The binder covers a broad, strand-rich surface of a cellulose binding domain-containing protein from Actinomycetes; the target shown may be a single domain of it. The surface combines exposed backbone, aromatic side chains and polar loops. Every structure and effect described here is computed by structure prediction, and none is measured.

Target sequence: MTNTSSSTVNGWTLGFSFPSGQQITNSWNANVTQSGSSVSARNVNYNGTIAPGASASFGFQGTHGGTNGAPTGWTLNGTACSS

Starting binder: QRNKYLKKKNRPVWAVEIIGGGEVKLLEGEELEVNFDKMFDFLREVAKESKSFKEFKKILIKEGVVSENYDEDFEELFKEEFEEVVEELKKELQ

The binder's first strand pairs with target A56, F58 and F60, and its second with target S82. A binder loop follows target S27 to A30, while helices cover target W28 and Y46. Each design is built on the baseline, the best binder so far, and compared with it.

## Design 1: positions 14 and 18

If the binder takes W to L at position 14 and I to L at position 18, binding is predicted to be poorer. Both leucines keep the strand's backbone hydrogen bonds. However, the smaller side chain at 14 gives up target Q61, G62 and N68 while gaining P71, and leucine 18 trades target I50 and L76 for M1 and T2. Either change in fit could be responsible.

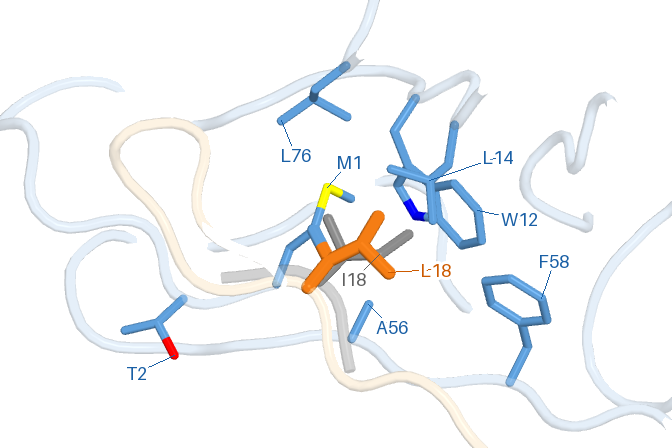
I to L at position 18 near target W12, L14 and F58, with the old side chain gray, the new one orange and target residues blue. In every panel, a dashed line is a polar contact in that particular model; the discussion ignores those that don't recur across predictions.

## Design 2: positions 18, 67 and 69

Predicted binding after I to Y at position 18, S to L at position 67 and N to H at position 69: sharply reduced. The complex cannot be placed reliably, so only the old contacts offer clues. Tyrosine may be too bulky for the hydrophobic pocket around target W12, I50 and L76, and leucine lacks the hydroxyl that binder S67 offers to the backbone of target S27.

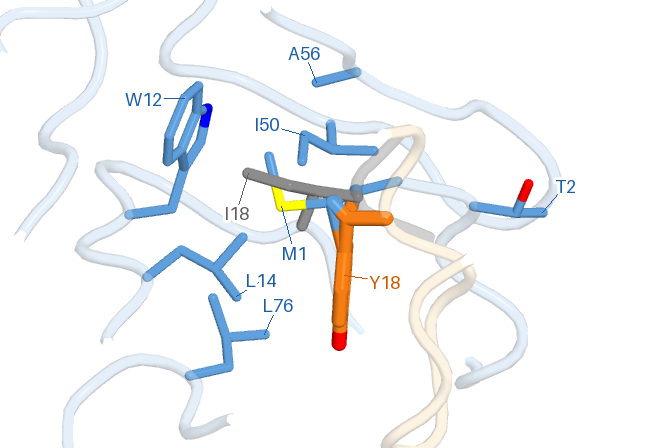
I to Y at position 18, with target W12, L14, I50 and L76.

## Design 3: positions 18, 64 and 74

The predicted effect of I to V at position 18, G to Y at position 64 and F to Y at position 74 is to weaken binding. The shorter valine no longer reaches target L14 or F58. Tyrosine 64 meets target N31 and V44 but loses the backbone bond to A30, and tyrosine 74 leaves target W28 to hydrogen-bond with Q61. The new contacts may not repay the lost hydrophobic cover.

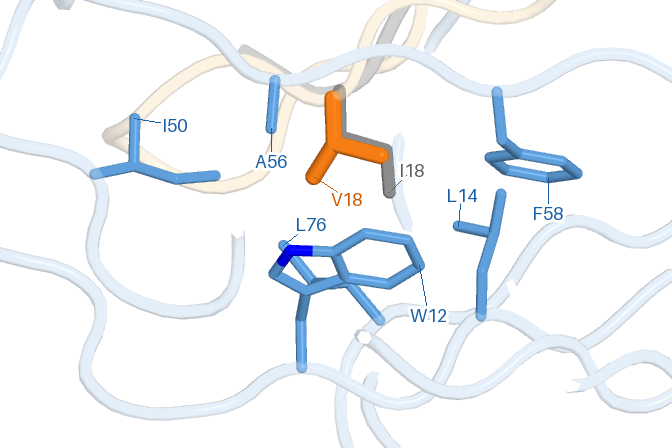
I to V at position 18, with target W12, L14, I50, F58 and L76.

## Design 4: positions 17 and 67

With E to K at position 17 and S to N at position 67, modelled binding is likely to be poorer. Lysine reverses a charge and settles against target S55. Asparagine keeps the backbone pairing with target S27, but its side chain bonds to the backbone of T25 instead. Binder M39 also slips off target W28. These modest shifts do not clearly explain the decline.

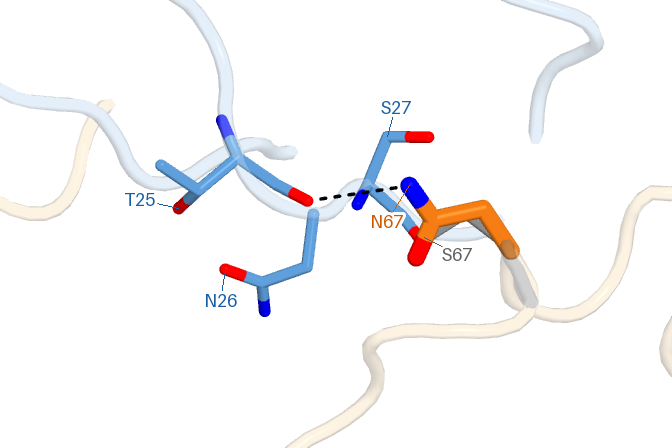
S to N at position 67, with target T25, N26 and S27.

## Design 5: positions 21, 64 and 67

Predicted binding after G to T at position 21, G to Y at position 64 and S to N at position 67: about unchanged. Threonine exchanges a backbone bond to target N3 for contact with T4. Tyrosine touches target V44, and asparagine bonds to the backbone of both target T25 and S27. Their tolerance here casts suspicion on their partner mutations in designs 3 and 4, although threonine could be masking a cost.

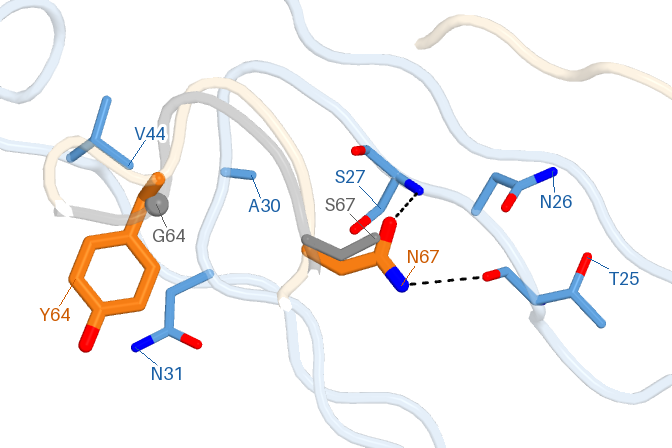
G to Y at position 64 and S to N at position 67, with target T25, S27, A30 and V44.

## Design 6: positions 24 and 42

What V to A at position 24 and F to K at position 42 do to predicted binding is leave it much as it is. Alanine loses target L14 but retains W74 and the backbone bond with S82. Lysine still lies against target Y46, presumably through its aliphatic stem. Neither position seems to demand its original side chain. The starting binder remains the baseline.

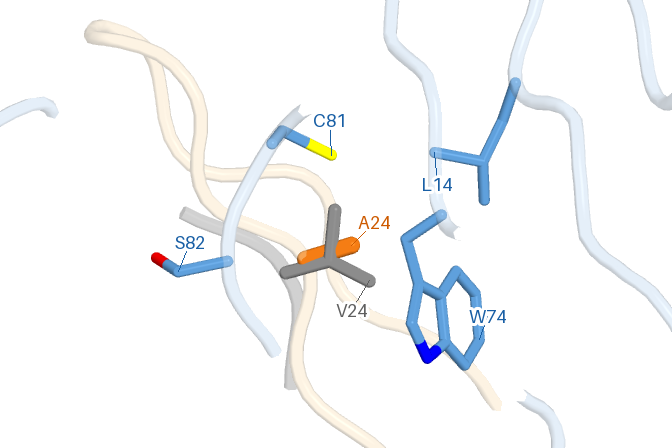
V to A at position 24, with target L14, W74 and S82.

## Design 7: positions 21 and 35

If G to P at position 21 and N to Q at position 35 are introduced, binding is expected to be better. Proline replaces glycine's backbone bond to target N3 with contacts to S5 and V9, and may stiffen the turn between the binder's strands. Asparagine 35 had no stable partner, whereas the longer glutamine hydrogen-bonds to target W28 and S57. Either could help, and both enter the baseline.

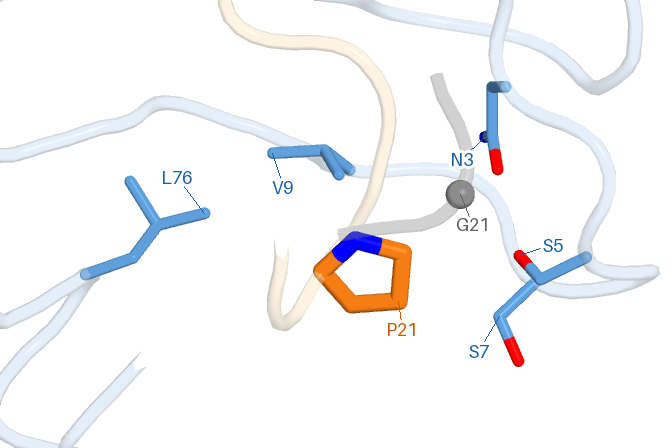
G to P at position 21, with the old binder laid onto the new pose beside target N3, S5 and V9.

## Design 8: positions 12 and 35

Predicted binding after P to Q at position 12 and Q to M at position 35: reduced. Glutamine 12 gains a hydrogen bond to target N68 but loses proline's contact with H64. Methionine touches target W28 without the previous hydrogen bonds to W28 and S57. Binder R11 also loses bonds to target Q61 and G62, so a looser loop and lost polar contacts are both plausible causes.

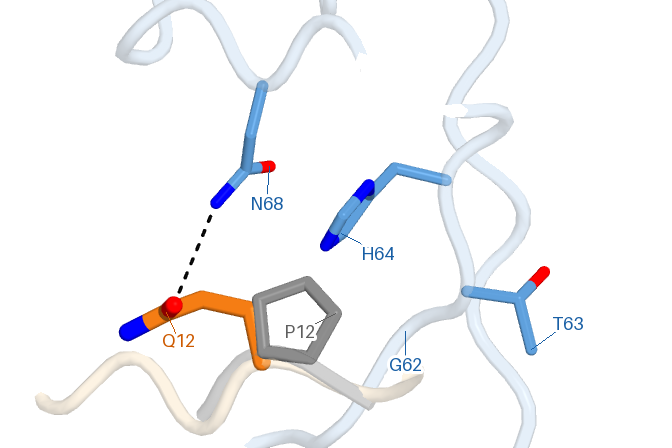
P to Q at position 12, with target G62, H64 and N68.

## Design 9: positions 19, 20 and 66

Together, I to L at position 19, G to N at position 20 and V to W at position 66 are predicted to weaken binding severely. Leucine loses target M1, T2 and the backbone bond with N3. Asparagine makes new bonds to target S7 and the loop from I50 to A54, while tryptophan finds no lasting partner. The extra contacts may reflect a displaced strand end more than a closer fit.

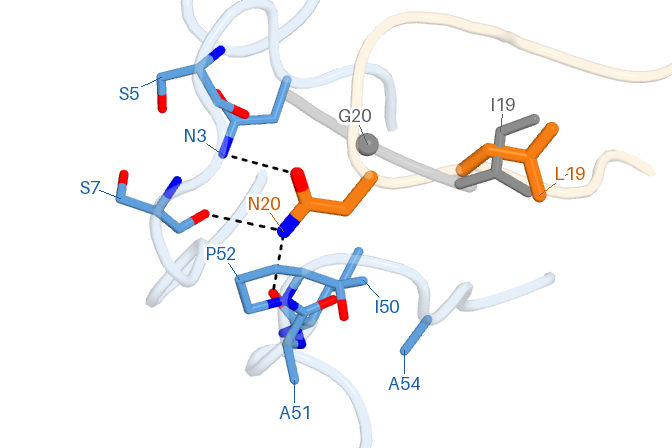
G to N at position 20 and I to L at position 19, with target N3, S7, I50 and A54.

## Design 10: positions 12 and 74

If P to A at position 12 and F to Y at position 74 are made, binding is predicted to be poorer. Alanine keeps the backbone bond with target G62 but loses H64 and N68. As in design 3, tyrosine turns from target W28 toward Q61, perhaps because its hydroxyl seeks a polar partner. Both mutations strip away ring contacts, and their effects cannot be separated.

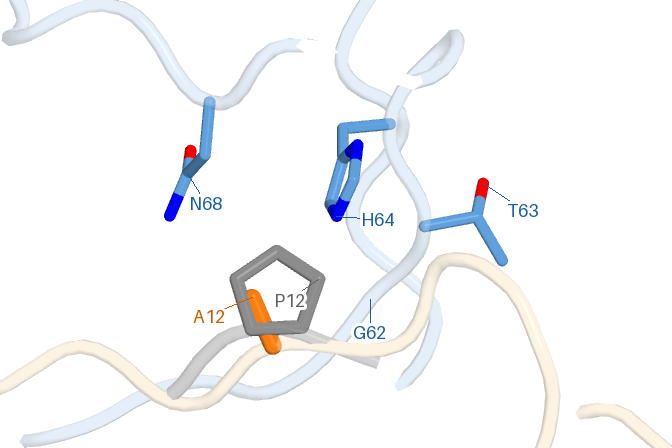
P to A at position 12, with target G62, H64 and N68.

## Design 11: positions 13 and 19

Predicted binding after V to F at position 13 and I to P at position 19: greatly reduced. Phenylalanine touches the same target residues as valine, W28 and Q61. Proline keeps the backbone bond with target N3 but loses M1. The contacts change too little to explain so large a drop; crowding at 13 or a strand distorted by proline might.

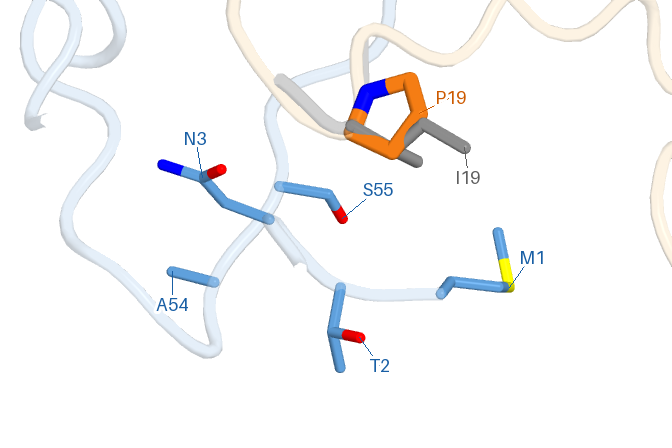
I to P at position 19, with target M1, T2 and N3.

## Design 12: positions 11, 36 and 91

The expected effect of R to E at position 11, F to I at position 36 and K to L at position 91 is to strengthen binding. Glutamate keeps arginine's hydrogen bond to target T25 and the backbone bond to Q61. Isoleucine largely withdraws from target W28, and position 91 stays off the interface. Elsewhere, binder Q35 gains a bond to target N29, and binder D71 to target N26. The benefit may therefore be indirect. All three mutations join the baseline.

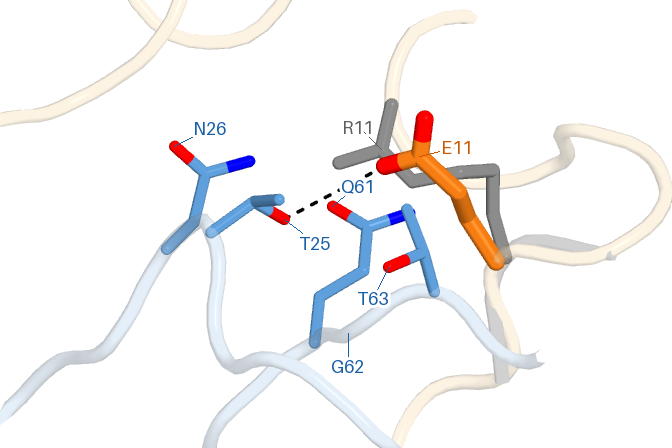
R to E at position 11, with target T25, Q61, G62 and T63.

## Design 13: positions 15, 20 and 71

With A to G at position 15, G to S at position 20 and D to N at position 71, predicted binding is comparable. Position 15 remains marginal, and asparagine preserves aspartate's bonds to target N26. Serine adds bonds to the backbone of target S7 and A54, while binder I19 loses target M1. As in design 9, more contacts at position 20 bring no net gain. The baseline stands.

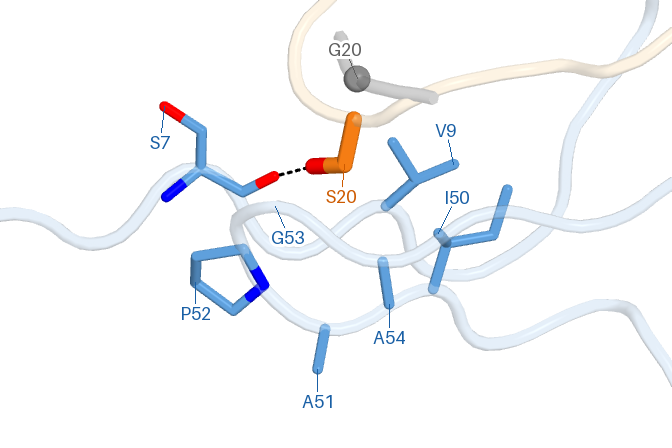
G to S at position 20, with target S7, I50 and A54.

## Design 14: positions 26 and 65

Modelled binding after L to Y at position 26 and V to I at position 65: reduced. Isoleucine reproduces valine's contacts with target N29 and Y46. Tyrosine spreads over target A70, P71 and W74, while binder W14 loses A70 and P71. The two binder rings may be competing for one patch.

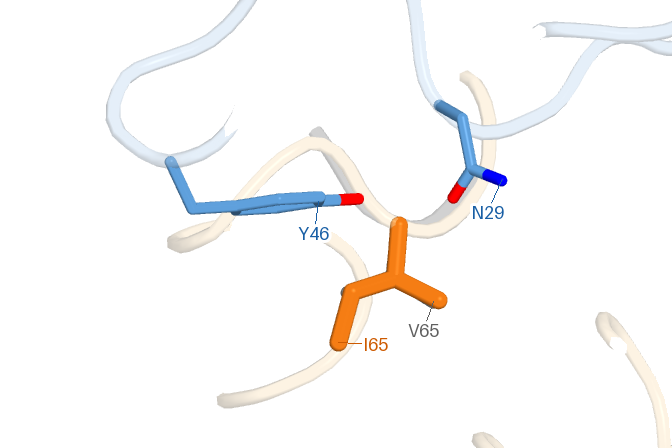
V to I at position 65, with target N29 and Y46.

## Design 15: positions 6 and 70

What L to S at position 6 and Y to K at position 70 do to predicted binding is weaken it drastically. Serine loses the backbone bond to target Q61, and binder Q35 loses its bond to target W28. Position 70 only grazes target T25 and N26 either way. Direct contacts explain little, but both mutations remove hydrophobic bulk that may support the binder's fold.

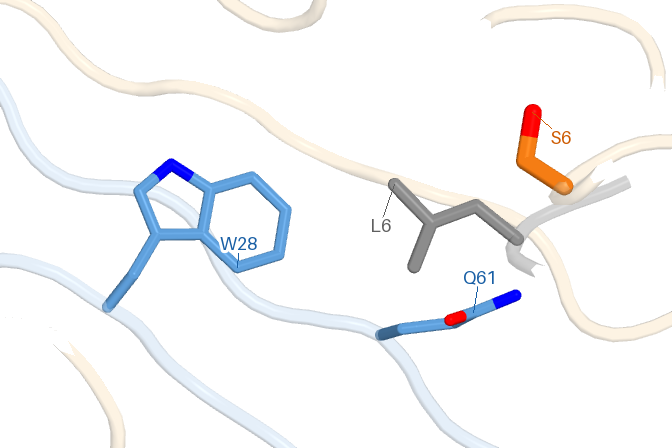
L to S at position 6, with target W28 and Q61.

## Design 16: positions 13, 18 and 23

If V to N at position 13, I to V at position 18 and E to R at position 23 are combined, binding is predicted to be far poorer. No trustworthy arrangement of the complex emerges. Asparagine would put a polar group where valine meets target W28, and valine 18 would fill less of its pocket. Position 23 had little target contact, though reversing its charge could also matter.

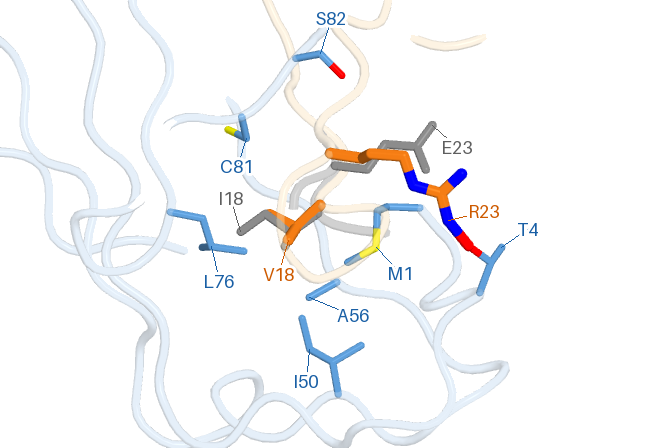
I to V at position 18 and E to R at position 23, with target M1, I50, L76 and S82.

## Design 17: positions 16, 21 and 69

Predicted binding after V to I at position 16, P to A at position 21 and N to Y at position 69: much reduced. Isoleucine keeps target F58 and W74 and adds F60, while alanine abandons target S5 and V9. Tyrosine stays at the fringe near target T25. Crowding under the strand or a more flexible turn could contribute, but neither is isolated.

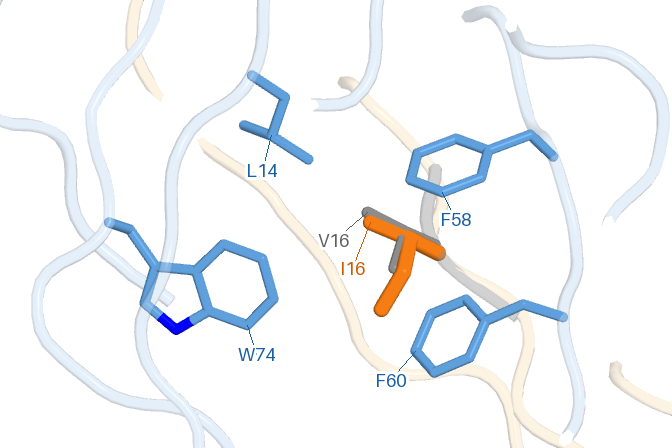
V to I at position 16, with target F58, F60 and W74.

## Design 18: positions 42 and 70

The computed effect of F to L at position 42 and Y to H at position 70 is to strengthen binding. Leucine takes over the contact with target Y46, consistent with design 6, where no aromatic ring seemed necessary. Histidine stays peripheral, and binder N10 gains contact with target H64. These small changes do not account for the improvement. Both mutations are carried into the baseline.

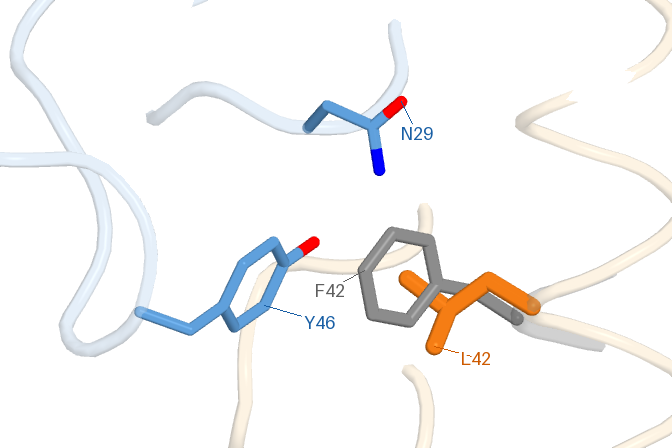
F to L at position 42, with target N29 and Y46.

## Design 19: positions 63 and 74

With E to R at position 63 and F to L at position 74, binding is expected to be far poorer. Position 63 only brushes target V44 and Y46 with either charge. Leucine keeps target N26 but loses W28, as tyrosine did earlier. Uncovering that tryptophan is a plausible cause, although the charge reversal may share the blame.

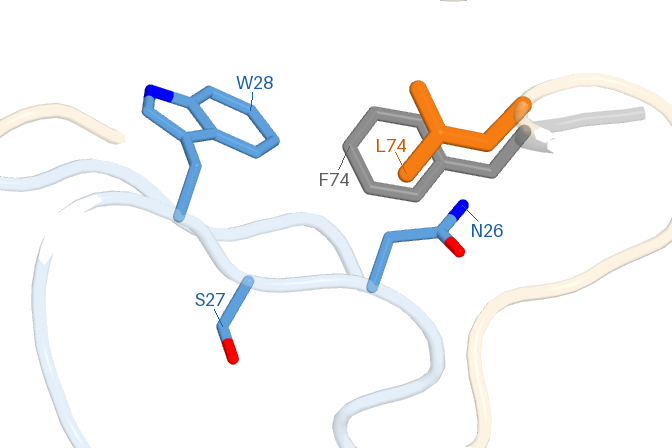
F to L at position 74, with target N26, S27 and W28.

## What the target wants

Design 18 is the best overall, with a confidently modelled interface and predicted binding far better than the start. It accumulates the mutations of designs 7, 12 and 18.

Final binder: QRNKYLKKKNEPVWAVEIIGPGEVKLLEGEELEVQIDKMFDLLREVAKESKSFKEFKKILIKEGVVSENHDEDFEELFKEEFEEVVEELKLELQ

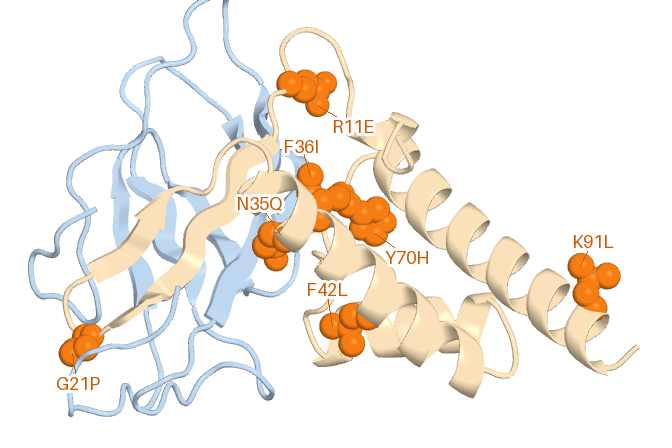
The whole final complex, with the target pale blue, the binder pale orange and side chains that differ from the start as orange spheres.

Since mutations always come in groups, individual preferences are inferences. The predictions favor a binder strand paired with target A56 to G62, carrying closely fitted hydrophobic side chains. Binder V13 meets target W28, binder W14 covers target F60 and P71, and binder V16 meets target F58 and W74. Binder I18 fills the pocket of target W12, I50 and L76, and binder I19 covers target M1. Prolines at binder positions 12 and 21 flank this strand.

Around target W28, the predictions favor phenylalanine at binder position 74 and a hydrogen-bonding glutamine at 35. Small polar residues at binder positions 67 and 71 suit target S27 and N26. Leucine at binder position 42 suffices against target Y46, and position 24 tolerates a smaller side chain.

The predictions argue against resizing position 18, putting proline within the strand, crowding binder W14, or drawing position 74 away from target W28. They also suggest caution in making the binder's leucine 6 polar, and in accepting a mutation merely because it adds contacts.